# Fitting a nanobody to a hydrogenase maturation protease

Burying an oily surface without stranding the polar groups around it is a basic problem of binder design. This site, on a hydrogenase maturation protease from an unclassified member of Candidatus Margulisiibacteriota, posed exactly that problem: its helices and loops mixed hydrophobic side chains with amides and backbone groups. Nothing here was measured; every structure and outcome was a computed prediction.

Target sequence: MKNNILIIGLGNDIICDDRIGLDLAATIADELSIPLAASQAVNLGLLSDLDGFDTIIIIDSIMTGSNSIGALTKLSLSDLTTVTGNYSTHQISFLDLINAGKAMGFSMPTSIIIYAIEILDNKTITEKMTTELQDKYPYILKEIKDDINHSFGSN

Starting nanobody: QVQLVESGGGLVQAGGSLRLSCAASGSTFENNLYGWYRQAPGKERELVAAIDDIDDFTYYADSVKGRFTISRDNAKNTVYLQMNSLKPEDTAVYYCAALVMETIEVYWGQGTQVTVSS

A model of the two together, with the target as the first chain:
Amino acid sequence: MKNNILIIGLGNDIICDDRIGLDLAATIADELSIPLAASQAVNLGLLSDLDGFDTIIIIDSIMTGSNSIGALTKLSLSDLTTVTGNYSTHQISFLDLINAGKAMGFSMPTSIIIYAIEILDNKTITEKMTTELQDKYPYILKEIKDDINHSFGSN
Amino acid sequence: QVQLVESGGGLVQAGGSLRLSCAASGSTFENNLYGWYRQAPGKERELVAAIDDIDDFTYYADSVKGRFTISRDNAKNTVYLQMNSLKPEDTAVYYCAALVMETIEVYWGQGTQVTVSS
Repeated sequence: MKNNILIIGLGNDIICDDRIGLDLAATIADELSIPLAASQAVNLGLLSDLDGFDTIIIIDSIMTGSNSIGALTKLSLSDLTTVTGNYSTHQISFLDLINAGKAMGFSMPTSIIIYAIEILDNKTITEKMTTELQDKYPYILKEIKDDINHSFGSN
Repeated sequence: QVQLVESGGGLVQAGGSLRLSCAASGSTFENNLYGWYRQAPGKERELVAAIDDIDDFTYYADSVKGRFTISRDNAKNTVYLQMNSLKPEDTAVYYCAALVMETIEVYWGQGTQVTVSS
């Protein structure tokens, strides 16, 4: 059975490494012919984007300080209830967004996969990633695409 | 607790307009989502339009896009649904609802009948 999949890039393209989720999502959406949405943060505006999709793939950055730069972590929605994510400008968690959407009668996804990339700099105002992250970009892109294809495309 | 009272329903000819109002009371200054729903006889209740009181988020069902406009007046604590170019298929009981984001609880009004004659 085909999944109705939406890919969402989270980030800011003028804040150094914080752009990586946007860039990866746009490239993957184009190459795999998957619908794309982009946002700086998790907010109520995403309700319309989520409506009617079975599976949401989110590509975002994290700054834990515990992983090598460019390291990829794959998370599910249940993982997010315990994650100390810090990319939202509001106190709305992704779980709260989903629950609000269900309560209002939106058709919310039942499967959510997050690809989180460890980054170095999310503070410098620049359109360029750090050199370290840029050097790893092609490998991160390939890793995500391969995982998506094994999960959804290679049935 | 939030109490919602709808008004503005009635009988109108196809092509006509109506403006529904939903006056909210008992609420605090909490972040809320507001929705207009409708239920035609023998059908399930469906979300028609939604708006928040934070970021000017709006939503419209495909069946009403371009014809209906949701809006709010915070000074009057009221949400509006402007319904233009009405069709007989829009005939339904229209309900206002408020979702309190803090608790994810939904409160419903009593409904107002809209009847569009051909």

Numbering runs sequentially along each chain, not by an antibody scheme. Each step made substitutions in the nanobody and was compared with the baseline, the best design up to that point.

## 1. Tyr59Gly

The binder's Tyr59, in CDR2, lay against the target's Phe106. With glycine there, predicted binding was greatly reduced. No reliable pose emerged, perhaps because removing the whole side chain took away an aromatic contact that steadied the complex.

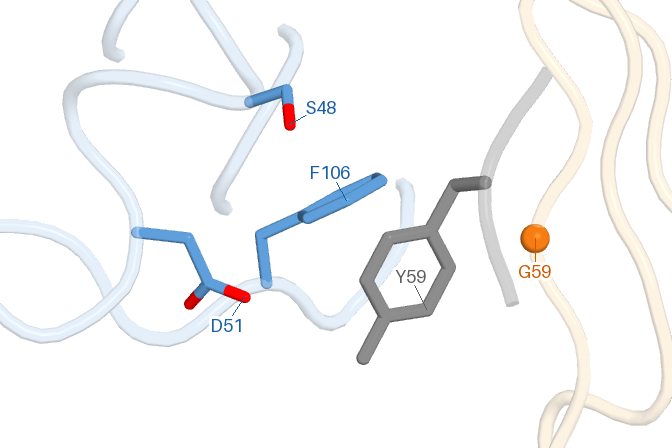
Tyr59Gly near the target's Ser48, Asp51 and Phe106, with the old side chain gray, the new residue orange and target residues blue. These views use one predicted model apiece and draw its polar contacts as dashes; the discussion ignores those that don't recur across predictions.

## 2. Phe57Leu/Tyr59Val/Met101Ile

In CDR2, Phe57 covered the target's Leu44, Gly45, Leu47 and Phe106, which Tyr59 also touched. CDR3's Met101 reached the target's Leu44, Ile92 and Ala100. The variant was predicted to bind far worse and could not be placed with confidence. Losing two aromatic rings may have outweighed keeping hydrophobic character, though no single substitution could be blamed.

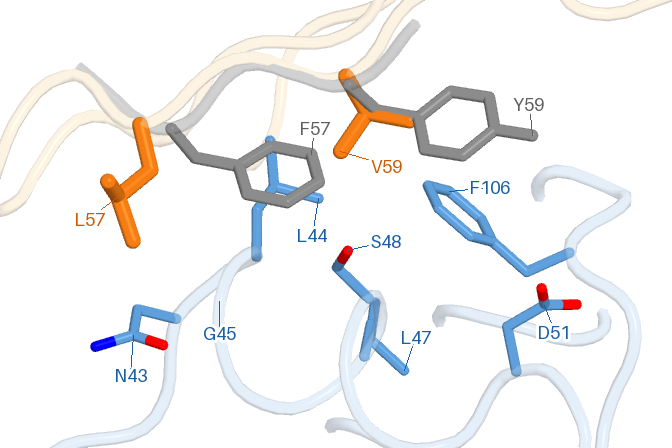
Phe57Leu and Tyr59Val beside the target's Leu44, Gly45, Leu47 and Phe106.

## 3. Phe57Val

This step changed Phe57 alone, replacing the ring that spanned the target's Leu44, Gly45, Leu47 and Phe106. By the model, the design was much less likely to bind, and its pose was uncertain. Valine probably gave up the ring's reach without offering another interaction in return.

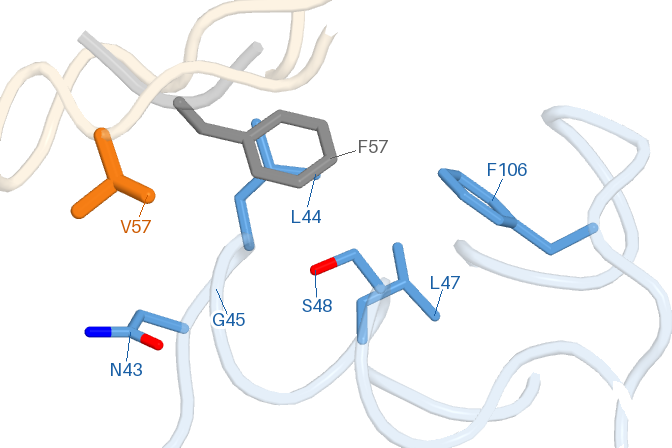
Phe57Val with the target's Leu44, Gly45, Leu47 and Phe106.

## 4. Gly35Met

Gly35, in CDR1, only grazed the target's Met104. With methionine, the nanobody was predicted to bind better, and this became the baseline. The new side chain settled against the target's Met104, suggesting that a flexible, nonpolar chain had filled spare room.

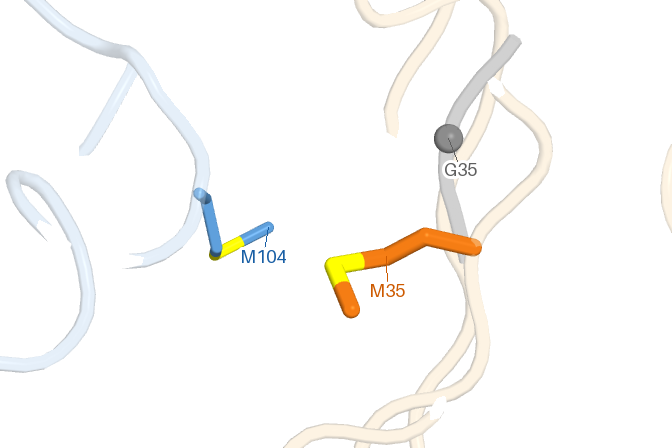
Gly35Met next to the target's Met104.

## 5. Glu102Gln

CDR3's Glu102 made no lasting contact with the target. Predicted binding was essentially unchanged, so the baseline stood. Glutamine made no lasting contact either, and the charge here seemed to matter little.

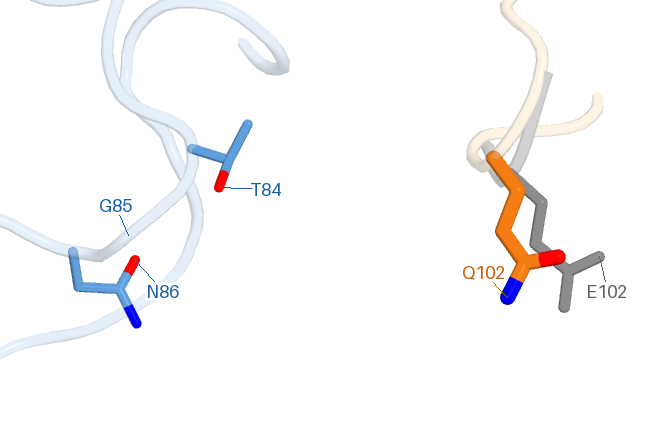
Glu102Gln and the target's Thr84, Gly85 and Asn86.

## 6. Met101Trp

In the current baseline, the binder's Met101 rested only on the target's Ala100. The tryptophan variant was predicted to bind worse. Its ring kept that contact and also reached the target's Ile92, so the contacts did not explain the decline. Touching more of the target was no guarantee of a better fit.

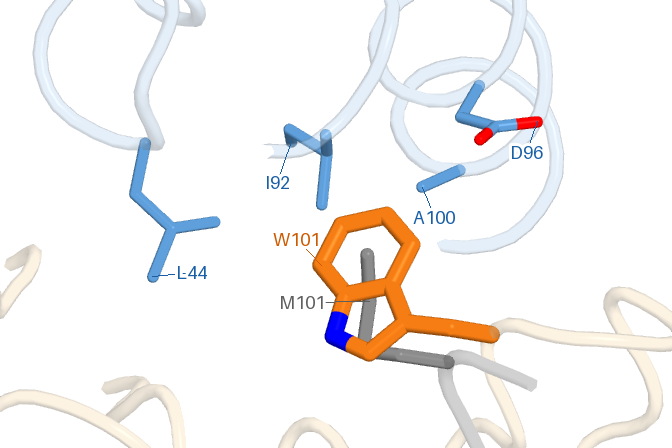
Met101Trp among the target's Leu44, Ile92, Asp96 and Ala100.

## 7. Ile54Ser

Ile54, in CDR2, had no regular partner on the target. Changing it to serine left predicted binding about the same, and the substitution was not kept. Serine also stayed clear, which probably explained the indifference to size and polarity.

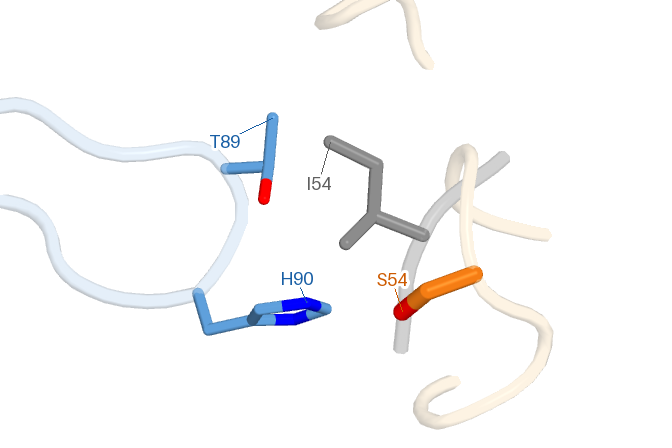
Ile54Ser near the target's Thr89 and His90.

## 8. Asn31Gly/Ile54Leu/Met101Val

Of these binder residues, only Met101 held a steady contact, with the target's Ala100; CDR1's Asn31 and CDR2's Ile54 had none. Predicted binding was reduced. None of the replacements engaged the target. Valine may have been too short to reach, although added loop flexibility from glycine could also have contributed.

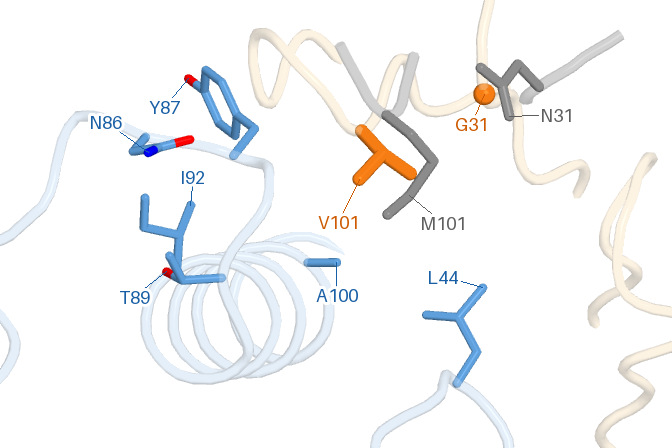
Met101Val and Asn31Gly with the target's Asn86, Tyr87, Ile92 and Ala100.

## 9. Ile104Leu

The binder's Ile104, in CDR3, sat on the target's helical Asn99 and Ala100. Its isomer leucine made the design far less likely to bind, by the model. Leucine kept only the contact with the target's Asn99. Since the two side chains are about equal in size, the position of the branch probably mattered, though one lost contact hardly explained so large a drop.

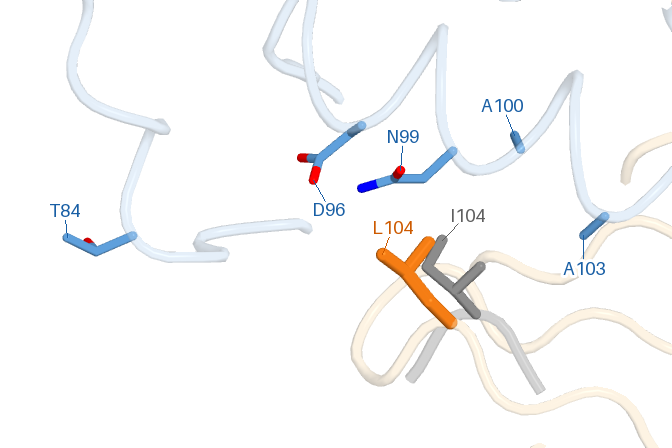
Ile104Leu against the target's Asn99, Ala100 and Ala103.

## 10. Asp55Trp/Leu99Tyr/Ile104Phe

CDR2's Asp55 had no stable contact. In CDR3, Leu99 touched the target's Ala100 and Met104, and Ile104 its Asn99 and Ala100. The combination was predicted to bind worse.

Trp55 merely brushed the target's Leu44, and Phe104 its Asp96 and Asn99. Tyr99 lay on the target's Asn99, Ala100 and Ala103 but missed its Met104, while the binder's Met101 lost contact. Together, the larger rings may have disturbed CDR3's seating on the helix.

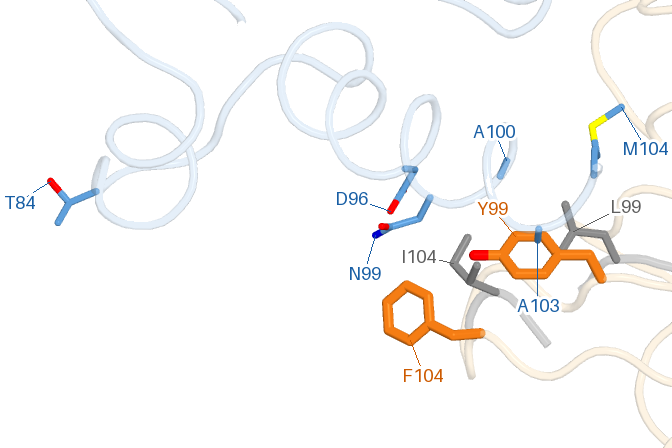
Leu99Tyr and Ile104Phe along the target's Asn99, Ala100, Ala103 and Met104.

## 11. Asp52Leu/Glu102Trp/Ile104Phe

CDR2's Asp52 leaned on the target's Leu44, Glu102 had no steady partner, and Ile104 met the target's Asn99 and Ala100. Predicted binding was roughly unchanged, and the baseline remained.

Leu52 only skimmed the target's Leu44, and Trp102 stayed unengaged. This time Phe104 fitted against the target's Asp96, Asn99 and Ala100. A ring thus seemed tolerable here in some surroundings, although gains and losses could have cancelled.

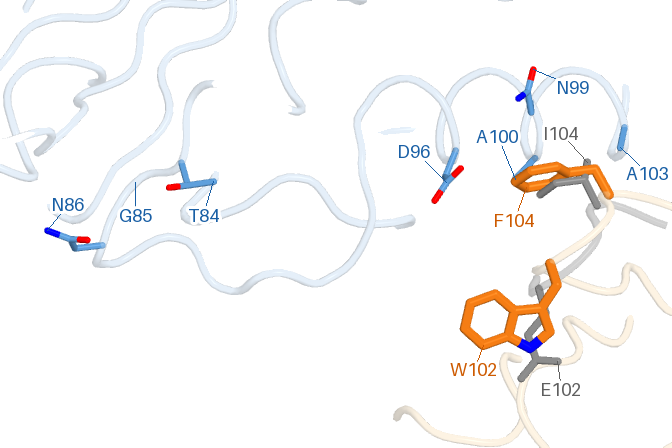
Ile104Phe and Glu102Trp near the target's Asn86, Asp96, Asn99 and Ala100.

## 12. Tyr59Ser

Serine replaced the binder's Tyr59, the partner of the target's Phe106. The design was predicted to bind much worse, with no dependable pose. A hydroxyl alone apparently could not stand in for tyrosine, which, alongside step 1, pointed to the ring as the useful part.

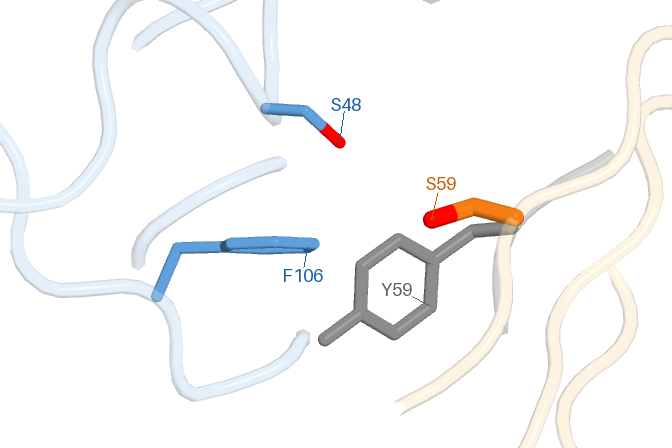
Tyr59Ser, overlaid on the baseline's pose, with the target's Ser48 and Phe106.

## 13. Leu33Ile/Asp55Leu/Phe57Ser

CDR1's Leu33 touched the target's Leu44 and Met104. Asp55 remained without a partner, and Phe57 now covered just the target's Leu44 and Gly45. Predicted binding was improved, and all three substitutions entered the baseline.

The pose shifted. Ile33 kept both contacts, Leu55 reached the target's Asn43 and Gln91, and Ser57 touched its Asn43 and hydrogen-bonded to its Leu44 backbone. The binder's Asp52 gained the target's Ile92, while Met101 lost the target's Ala100. Unlike valine in step 3, serine offered a polar interaction, which together with the new packing may have repaid the lost ring. No substitution was tested alone, so the credit belonged to the set.

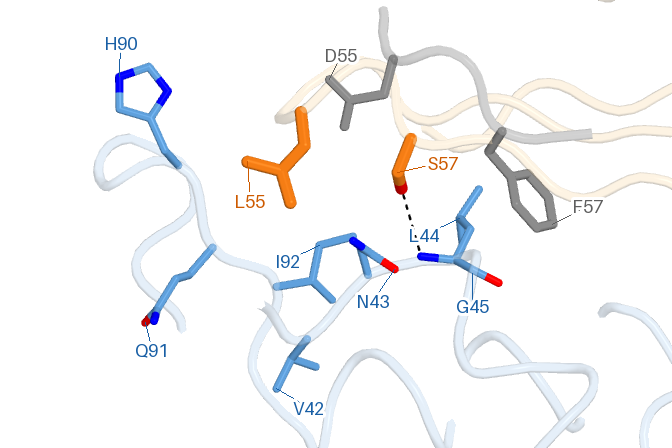
Phe57Ser and Asp55Leu beside the target's Asn43, Leu44, Gln91 and Ile92.

## 14. Ile51Val/Leu55Gly/Leu99Pro

CDR2's Ile51 lightly touched the target's Leu44, Leu55 met its Asn43 and Gln91, and Leu99 its Ala100 and Ala103. Predicted binding was sharply reduced, and no convincing pose was found. Two packing leucines had gone at once, and proline may have distorted CDR3, but these effects could not be separated.

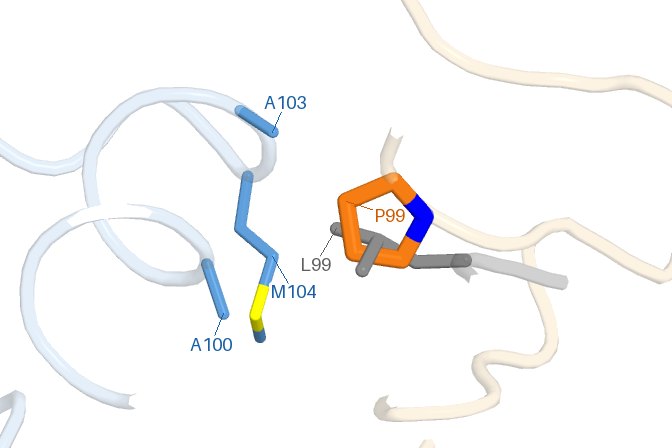
Leu99Pro facing the target's Ala100, Ala103 and Met104.

## 15. Asn31Asp/Leu55Pro/Ser57Pro

The binder's Asn31 was unengaged, Leu55 lay on the target's Asn43 and Gln91, and Ser57 touched its Asn43 and bonded to its Leu44 backbone. By the model, this variant was less likely to bind.

Asp31 and Pro55 made no steady contacts. Pro57 touched the target's Asn43 and Gly45 but, lacking a hydroxyl or backbone NH, could not donate a hydrogen bond. Elsewhere, Ile33 lost the target's Met104 and Asp52 its Ile92, while Leu99 regained its Met104 and Met101 its Ala100. The CDR3 gains apparently did not offset the losses.

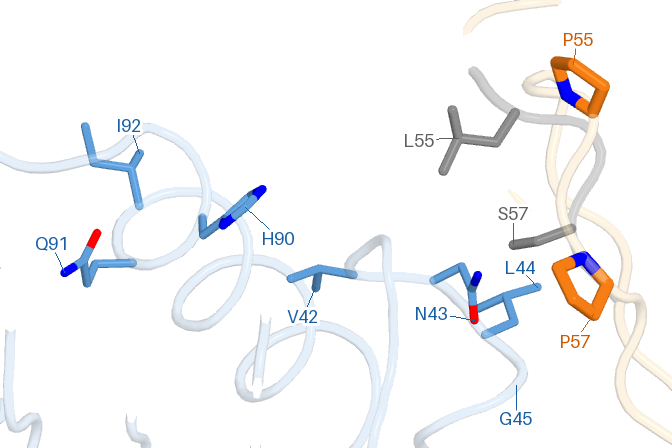
Ser57Pro and Leu55Pro near the target's Asn43, Leu44, Gly45 and Gln91.

## 16. Ile33Pro

The binder's Ile33 bridged the target's Leu44 and Met104. With proline, the nanobody was predicted to bind far worse. Pro33 held neither contact, and the binder's Leu47 lost the target's Met104 and Asp52 its Ile92. The binder's Tyr37 gained packing on the target's Met104, and Val106 on its Ala103. Proline probably removed a central hydrophobic contact and may also have strained the backbone.

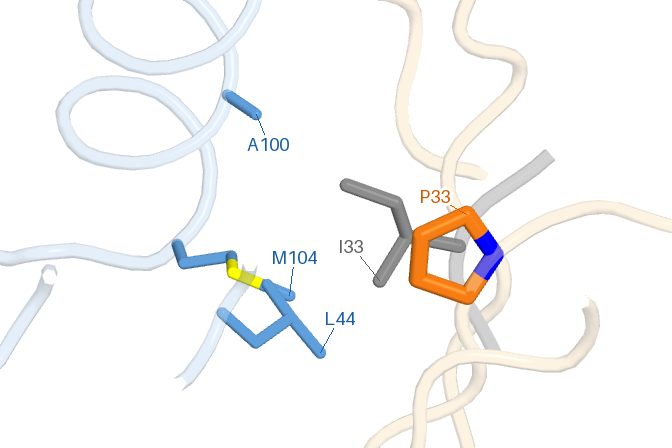
Ile33Pro with the target's Leu44, Ala100 and Met104.

## What this target wants from a binder

The best design came from step 13 and carried Leu33Ile/Gly35Met/Asp55Leu/Phe57Ser. It was predicted to bind far better than the starting nanobody, with moderate confidence in the modelled interface.

Final sequence: QVQLVESGGGLVQAGGSLRLSCAASGSTFENNIYMWYRQAPGKERELVAAIDDILDSTYYADSVKGRFTISRDNAKNTVYLQMNSLKPEDTAVYYCAALVMETIEVYWGQGTQVTVSS

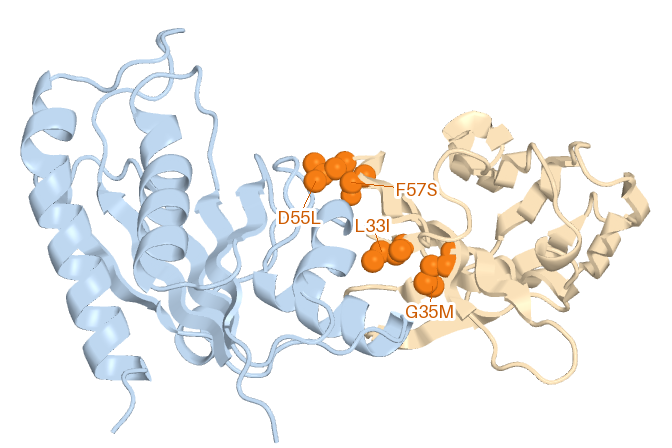
The final complex, with the target pale blue, the binder pale orange and side chains that differ from the start as orange spheres.

The predictions favored surrounding the target's Met104 with nonpolar side chains: a branched aliphatic residue at binder position 33, which also reached the target's Leu44, and methionine at 35. The framework completed this patch, with Leu47 touching the target's Met104 and Phe106, and Tyr37 hydrogen-bonding to its Met104 backbone. They also favored keeping the aromatic Tyr59 against the target's Phe106.

Around the target's Asn43, Leu44, Gln91 and Ile92, the preferred arrangement was the binder's Leu55 and hydrogen-bonding Ser57, introduced together with Ile33 and supported by Asp52. In CDR3, the predictions favored retaining Leu99 and Ile104 against the target's helix, and nothing tried improved on Met101. Binder positions 54 and 102 appeared tolerant.

They disfavored small residues at binder position 59, valine at 57, tryptophan at 101, leucine at 104 and proline at 33. Combinations that put proline at other contact positions also lowered predicted binding.